Q: How can a binder grip a surface of helices and loops where glutamates and lysines, which prefer water, lie among nonpolar side chains, which prefer cover? The target is Cys-tRNA(Pro)/Cys-tRNA(Cys) deacylase from Bacillota, and the binder is a nanobody.

Target sequence: MTKKVAKTNAARMLDKEKITYESLYYTVEDGKVDGVSVAGKIGYPPELVYKTLVASGASKQAYVFVIPVAEELDLKKAAKAAGEKKIEMVPVKDILSLTGYVRGGCSPVGMKKSFPTFVSAEAEQLSQLIVSAGKIGMQIKLAPTELVSVTKGQFAELTVLSQ

Starting nanobody: QVQLQESGGGLVQPGGSLRLSCIASGRTSSTFFMGWFRQVPGKERTFVSGISGSNDRIYYVNSVKGRFTISRDRAKNTVYLQMNSLKPEDTAVYYCAAFGLKNEPDYWGQGTQVTVSS

Predicted starting complex, target first:
Amino acid sequence: MTKKVAKTNAARMLDKEKITYESLYYTVEDGKVDGVSVAGKIGYPPELVYKTLVASGASKQAYVFVIPVAEELDLKKAAKAAGEKKIEMVPVKDILSLTGYVRGGCSPVGMKKSFPTFVSAEAEQLSQLIVSAGKIGMQIKLAPTELVSVTKGQFAELTVLSQ
Amino acid sequence: QVQLQESGGGLVQPGGSLRLSCIASGRTSSTFFMGWFRQVPGKERTFVSGISGSNDRIYYVNSVKGRFTISRDRAKNTVYLQMNSLKPEDTAVYYCAAFGLKNEPDYWGQGTQVTVSS
């Protein structure tokens, strides 16, 4: 039996929008919550699992970038996508106040404020991707097009190794 | 319609080496993520290492980095896992797996036992 966890804001928003998704659960008994470890625990390849990064532009506007867990955000590509002169990561200590989520449980869906959201372009070719459900120990699997729709986001070139 | 056949498991002393092979046959795809998972009795299957089919990126869990090396021979539809400096905690059944990027089924081999024991 999978453990049942209370619905998060992300899951509630997906339900409200009538978006099909699957909830995936993992334990953190070993203390490992990095993206590749999580992918292994939920039984999916790391390339289907995406992490949510929060950054700010020179304008002080916050932006959300969703990229594969094993990739790095290319700050120049992120700035181009956001229309900013430069992009820098928001300090980890500020994530909770900005998004309503803790580090390691930050979903691109259901943040307490709306931020411009960009999903890495390689996701466009996937039928499904996996992101945090907004709580450590819980992931959601959904179509990339539905993710872009619910976040009012767009696909963009974001990663260091993308061309 | 993909079949995966592992070989190369066995009994080895701590510090020893083994090389696992996984041969894929049937309706394979060049874009499949190919990799290795392992399972200790009573535990969930966990990821060890894999190679993306689309961009050849290689993945390892931290516990095996520097000790295990994954490689692929596309002409032979074969993925290899070279396991060096083996430890008792590496003891498990090792499964080869193939994953598509679309809604294709996941494919799993039958597994090969690796036992690291003095």

A: All the structures and binding effects here are computed predictions, not laboratory measurements. Numbering is sequential along each chain and follows no antibody scheme. Each variant carries a replacement in the binder and is compared with the reference, the best design so far. Initially that is the starting nanobody, which has no reliable placement on the target.

Q: S52, in the CDR2 loop, therefore has no known partner. Does S52T help, hurt or leave binding unchanged?

A: It is predicted to hurt. Threonine keeps the hydroxyl and adds a methyl group, but the placement remains uncertain, so no contact explains the decline.

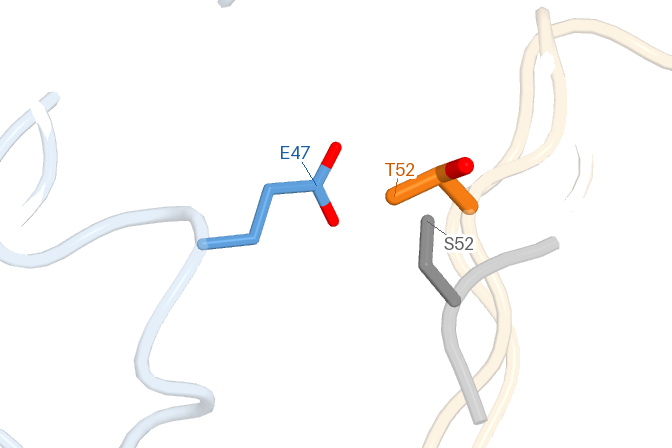
S52T near target E47, with the old side chain gray, the new one orange and target residues blue. Here and below, any dashes link polar atoms that lie close in one sampled model; a bond that most other predictions lack is treated as absent in the text.

Q: Y59, also in CDR2, has no assigned contacts either. Would Y59Q likely compromise the binder's hold?

A: Yes, a weaker hold is expected. Glutamine can still form hydrogen bonds but lacks the broad aromatic face. That loss may matter, though neither design docks clearly enough to tell.

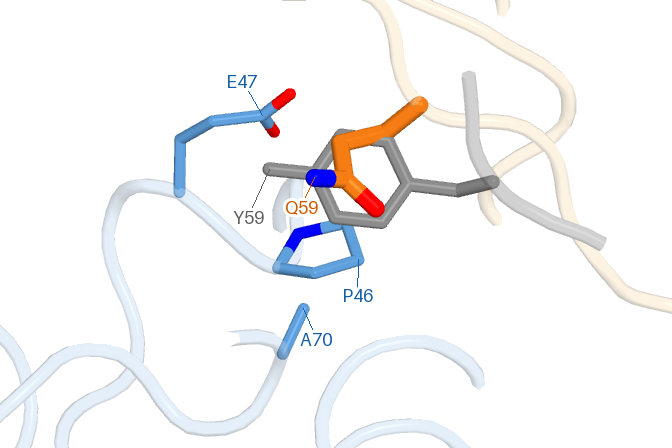
Y59Q with target P46, E47 and A70.

Q: Is K102S, at a CDR3 position with no established partner, favourable or unfavourable?

A: Unfavourable, by prediction. A long, positively charged side chain becomes short and neutral. The binder still finds no definite position, leaving the cause open.

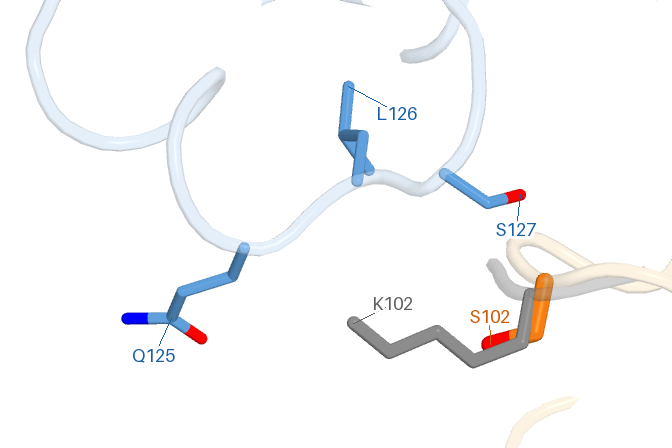
K102S with target Q125, L126 and S127.

Q: The contacts of its neighbour L101 are equally undefined. Is binding weaker or stronger with L101D?

A: Weaker, as modelled, and again without a dependable pose. Aspartate is costlier to remove from water than leucine, which could discourage burial of this part of CDR3.

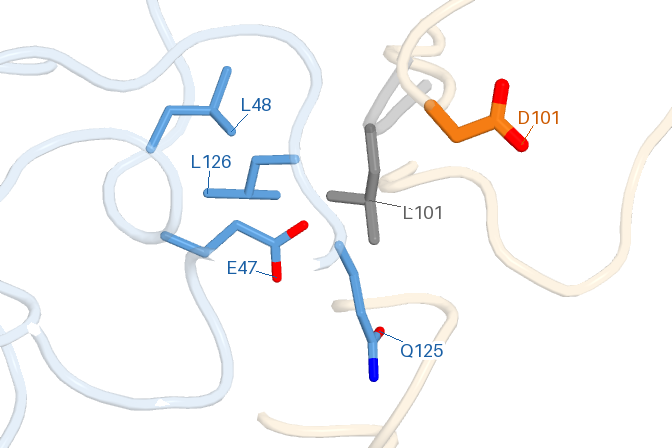
L101D with target E47, L48, Q125 and L126.

Q: Back at S52, still without a known partner, how does S52N rate?

A: It hurts predicted binding, and the docking stays unresolved. Both threonine and asparagine are larger than serine, so limited room is a possible reason.

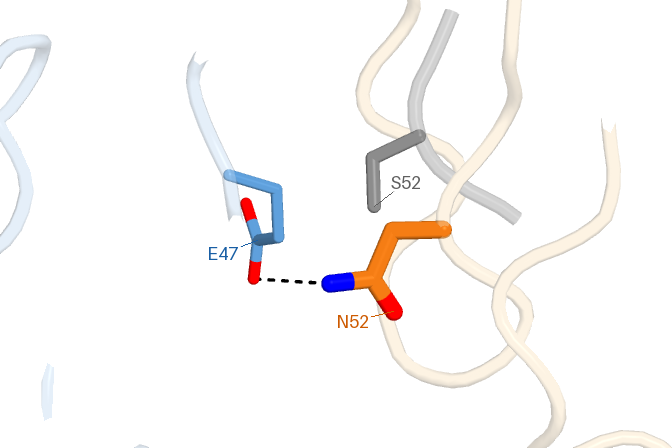
S52N beside target E47.

Q: S30 lies in CDR1, with no identifiable contact. Would S30G loosen the hold?

A: Unlikely; the predicted hold tightens greatly, and this variant becomes the reference. The binder now takes a definite position, although G30 makes no steady contact with the target. Glycine permits backbone angles that other residues disfavour, so it may let CDR1 adopt a shape that presents the binder's nearby F32 and F33.

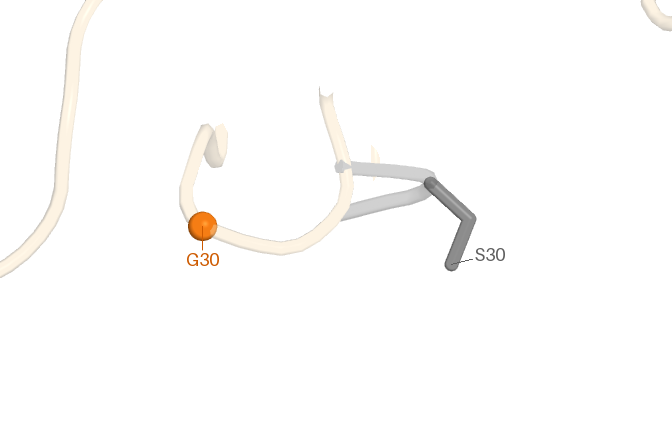
S30G, with the old binder laid onto the new pose and no target residue close enough to draw.

Q: With G30 carried forward, F33 in CDR1 rests against target P45, P46 and E47. Is F33L favourable or unfavourable?

A: Strongly unfavourable in the prediction, and the defined pose disappears. Leucine is still hydrophobic, but its branched shape probably cannot replace a flat ring lying against prolines.

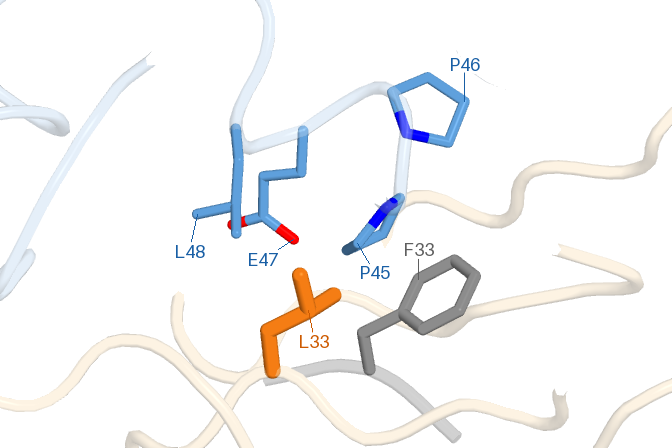
F33L with target P45, P46, E47 and L48.

Q: I58 in CDR2 makes no lasting target contact. Weaker or stronger with I58T?

A: Far weaker, as computed, with no reliable placement. No direct contact accounts for this. Isoleucine may support the loop internally in a way that smaller, more polar threonine cannot.

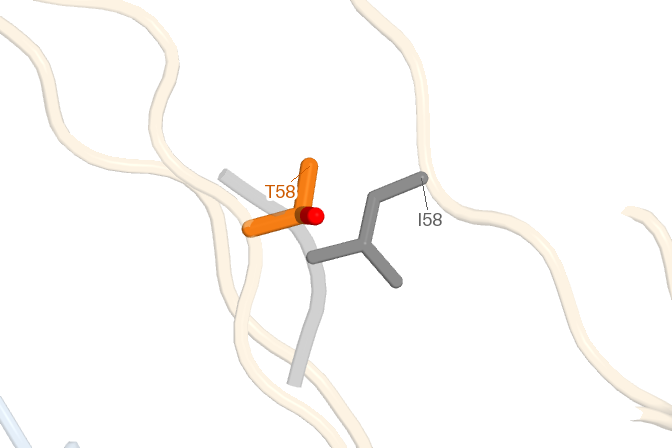
I58T, with no target residue within drawing range.

Q: F32 in CDR1 lies against target E47, L48 and L126. Does F32W help, hurt or do neither?

A: It is predicted to hurt badly, and the binder's position becomes uncertain. The two target leucines offer a nonpolar seat that apparently suits a phenyl ring but may be too tight for tryptophan.

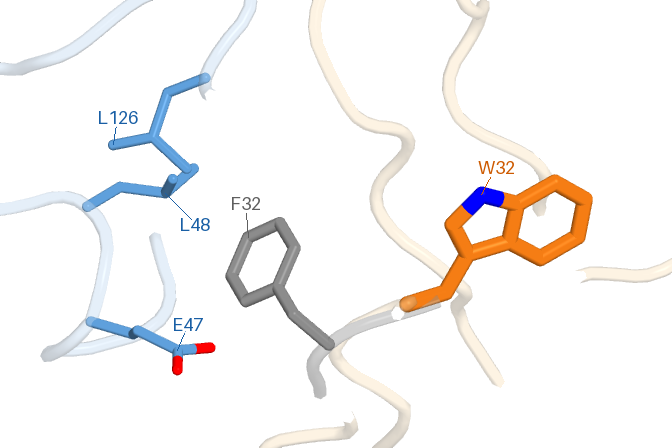
F32W with target E47, L48 and L126.

Q: In the reference, the backbone of K102 forms a hydrogen bond with the backbone of target Q125. Would K102N compromise the hold?

A: Yes, severely, according to the prediction, and no clear pose survives. Asparagine has the same backbone groups, so that bond alone does not explain it. Since serine also fares worse, lysine's length or charge may matter.

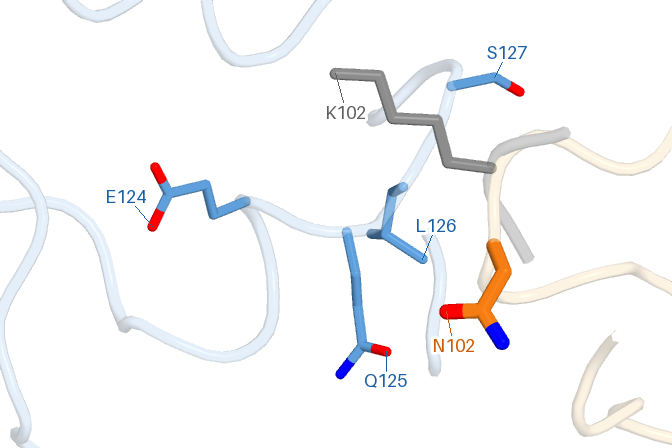
K102N with target E124, Q125, L126 and S127.

Q: Y59 now contacts target P46, E47 and A70, with a hydrogen bond to that glutamate. Is Y59I favourable or unfavourable?

A: The computed effect is very unfavourable, and the docking loses definition. Isoleucine offers neither ring nor hydroxyl, so it probably sacrifices packing and hydrogen bonding together.

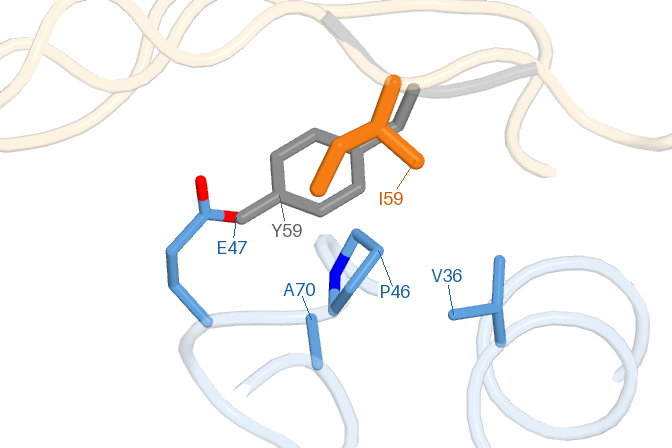
Y59I with target V36, P46, E47 and A70.

Q: Returning to F33 and its seat on target P45, P46 and E47, is binding weaker or stronger with F33Y?

A: Much weaker binding is expected, with no settled pose. The ring remains, but its added hydroxyl may crowd the site or be buried without a partner. Taken with F33L, this suggests a need for both phenylalanine's shape and its nonpolar edge.

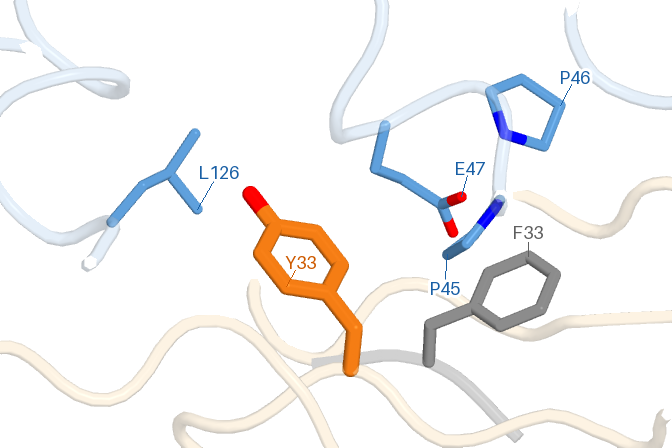
F33Y with target P45, P46, E47 and L126.

Q: D56 in CDR2 has no consistent target contact. How does D56G rate?

A: It helps predicted binding and joins S30G in the reference. G56 has no steady contact either, so the benefit looks indirect. Glycine may ease a turn in the loop, or removing a negative charge may reduce repulsion from the site's glutamates.

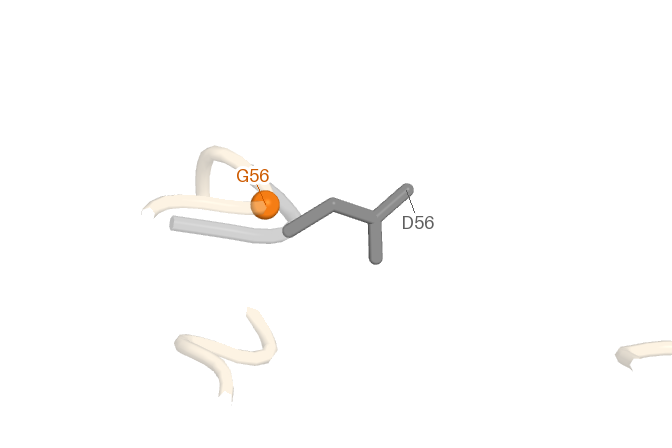
D56G, with no target residue near enough to show.

Q: Nearby S54 also lacks a steady partner. Would S54R weaken the hold?

A: Unlikely; the modelled hold tightens, and R54 is carried forward. It only grazes target E47 and E122, while binder K102 gains packing against target Q125. Attraction between arginine and the glutamates is plausible even without close contact, though the adjustment in CDR3 may contribute.

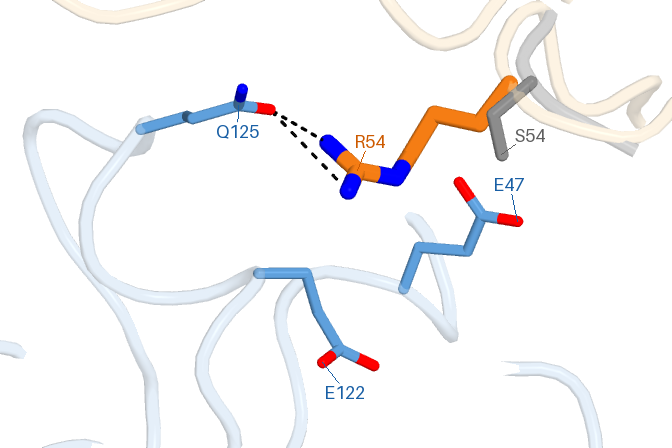
S54R with target E47, E122 and Q125.

Q: Y59 still packs against target P46, E47 and A70 and keeps its hydrogen bond. Is Y59W favourable or unfavourable?

A: Unfavourable, as predicted. Tryptophan retains those packing partners and also reaches target V36, but loses the bond to target E47. Elsewhere, binder F33, R57 and K102 lose packing against target E47, A70 and Q125, respectively. The extra ring surface apparently fails to repay these losses.

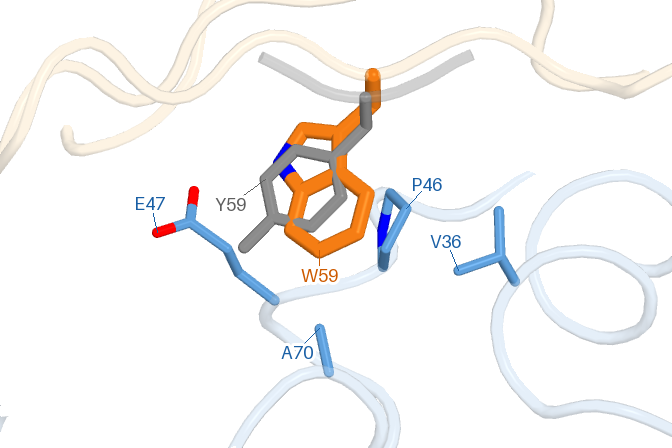
Y59W with target V36, P46, E47 and A70.

Q: Starting from the same tyrosine contacts, is binding weaker or stronger with Y59K?

A: Far weaker in the prediction. Lysine touches target P46 and A70 but not E47, despite their opposite charges. Binder S52 loses its hydrogen bond to that glutamate, and binder F33 and F47 lose packing against target P46 and G43, respectively. Binder R57 gains a contact with target L161. A flexible chain seemingly cannot organise this region as tyrosine's rigid ring does.

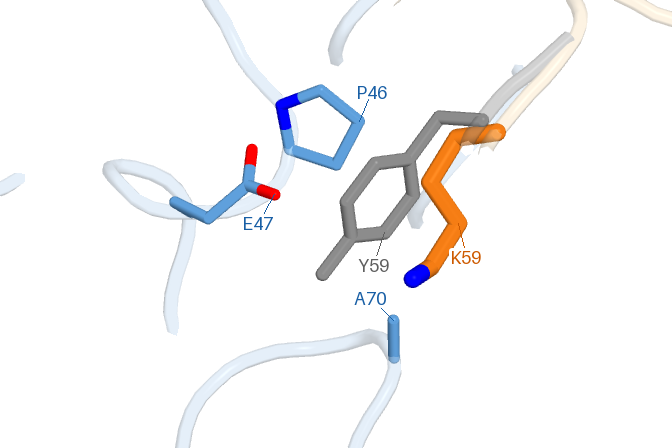
Y59K with target P46, E47 and A70.

Q: F99 in CDR3 covers target Y44, P45 and L48. Is F99I helpful, harmful or neutral?

A: Very harmful to computed binding. Isoleucine only brushes target P45. Binder F37 loses its packing against target G43, and binder F47 and Y59 lose hydrogen bonds to target G40 and E47, respectively. New polar links appear: a salt bridge from binder R54 to target E122, and hydrogen bonds from binder N55 and N62 to target E71 and S37. They apparently cannot compensate for the disrupted central packing.

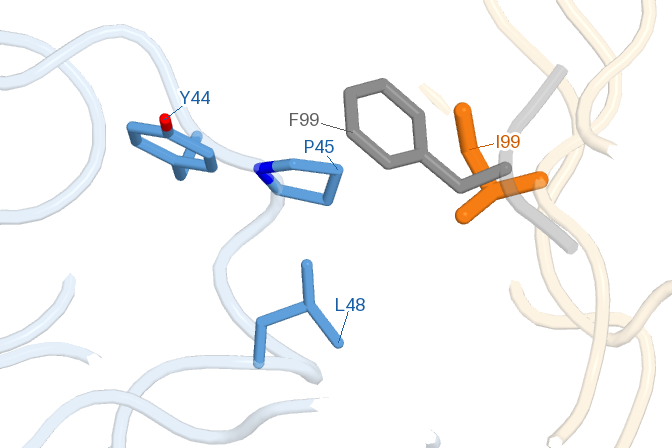
F99I with target Y44, P45 and L48.

Q: R54 lightly touches target E47 and E122. Would R54H compromise the hold?

A: Yes, the hold is expected to weaken. Histidine makes no steady target contact, and binder K102 loses its packing against target Q125. Like serine, histidine is shorter than arginine, and it is mostly uncharged, which supports a role for reach and positive charge.

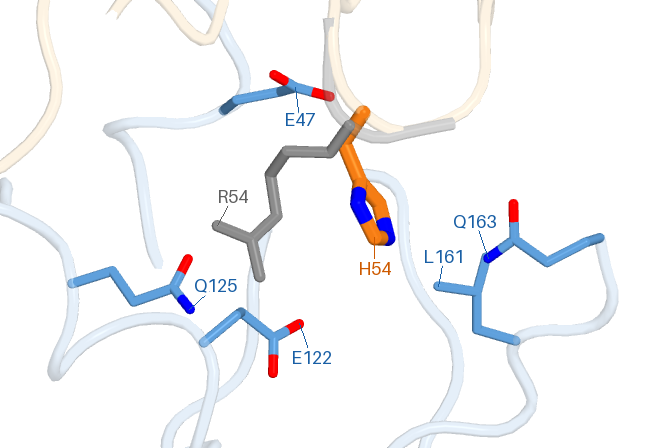
R54H with target E47, E122, Q125, L161 and Q163.

Q: Which design comes out best overall?

A: S30G+S54R+D56G, with far better predicted binding than the start and a confidently modelled interface.

Final sequence: QVQLQESGGGLVQPGGSLRLSCIASGRTSGTFFMGWFRQVPGKERTFVSGISGRNGRIYYVNSVKGRFTISRDRAKNTVYLQMNSLKPEDTAVYYCAAFGLKNEPDYWGQGTQVTVSS

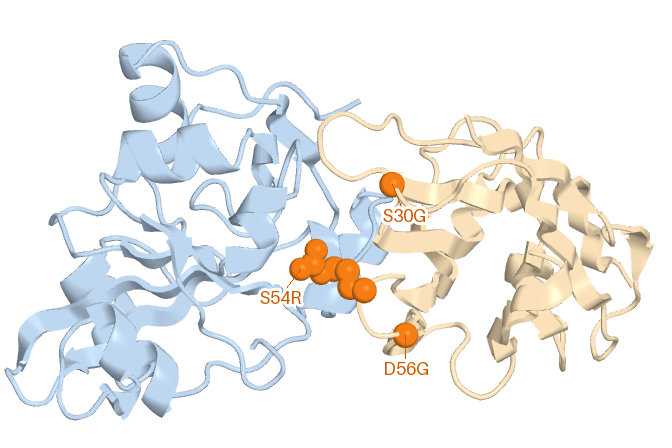
The whole final complex, with the target pale blue, the binder pale orange and side chains that differ from the start as orange spheres.

Q: What does this target want from a binder?

A: The predictions favour closely fitted aromatic rings around the target stretch from G43 to L48. That means phenylalanine at binder positions 32, 33 and 99, and tyrosine at 59, whose hydrogen bond to target E47 accompanies one from binder S52. In the binder's framework, F37 and F47 add packing, F47 bonds through its backbone to target G40, and T46 meets target K41, though no variant tests these three.

Around that centre, binder R57 bonds to the backbone of target A70, binder L101 rests on target Q125, and binder K102 bonds to the backbones of target E124 and Q125. The predictions also favour glycine at binder positions 30 and 56, arginine at 54 and isoleucine at 58, despite little or no direct contact. They argue against shortening binder K102, enlarging its contact rings to tryptophan, adding a hydroxyl at 33, or trading those rings for branched or flexible chains.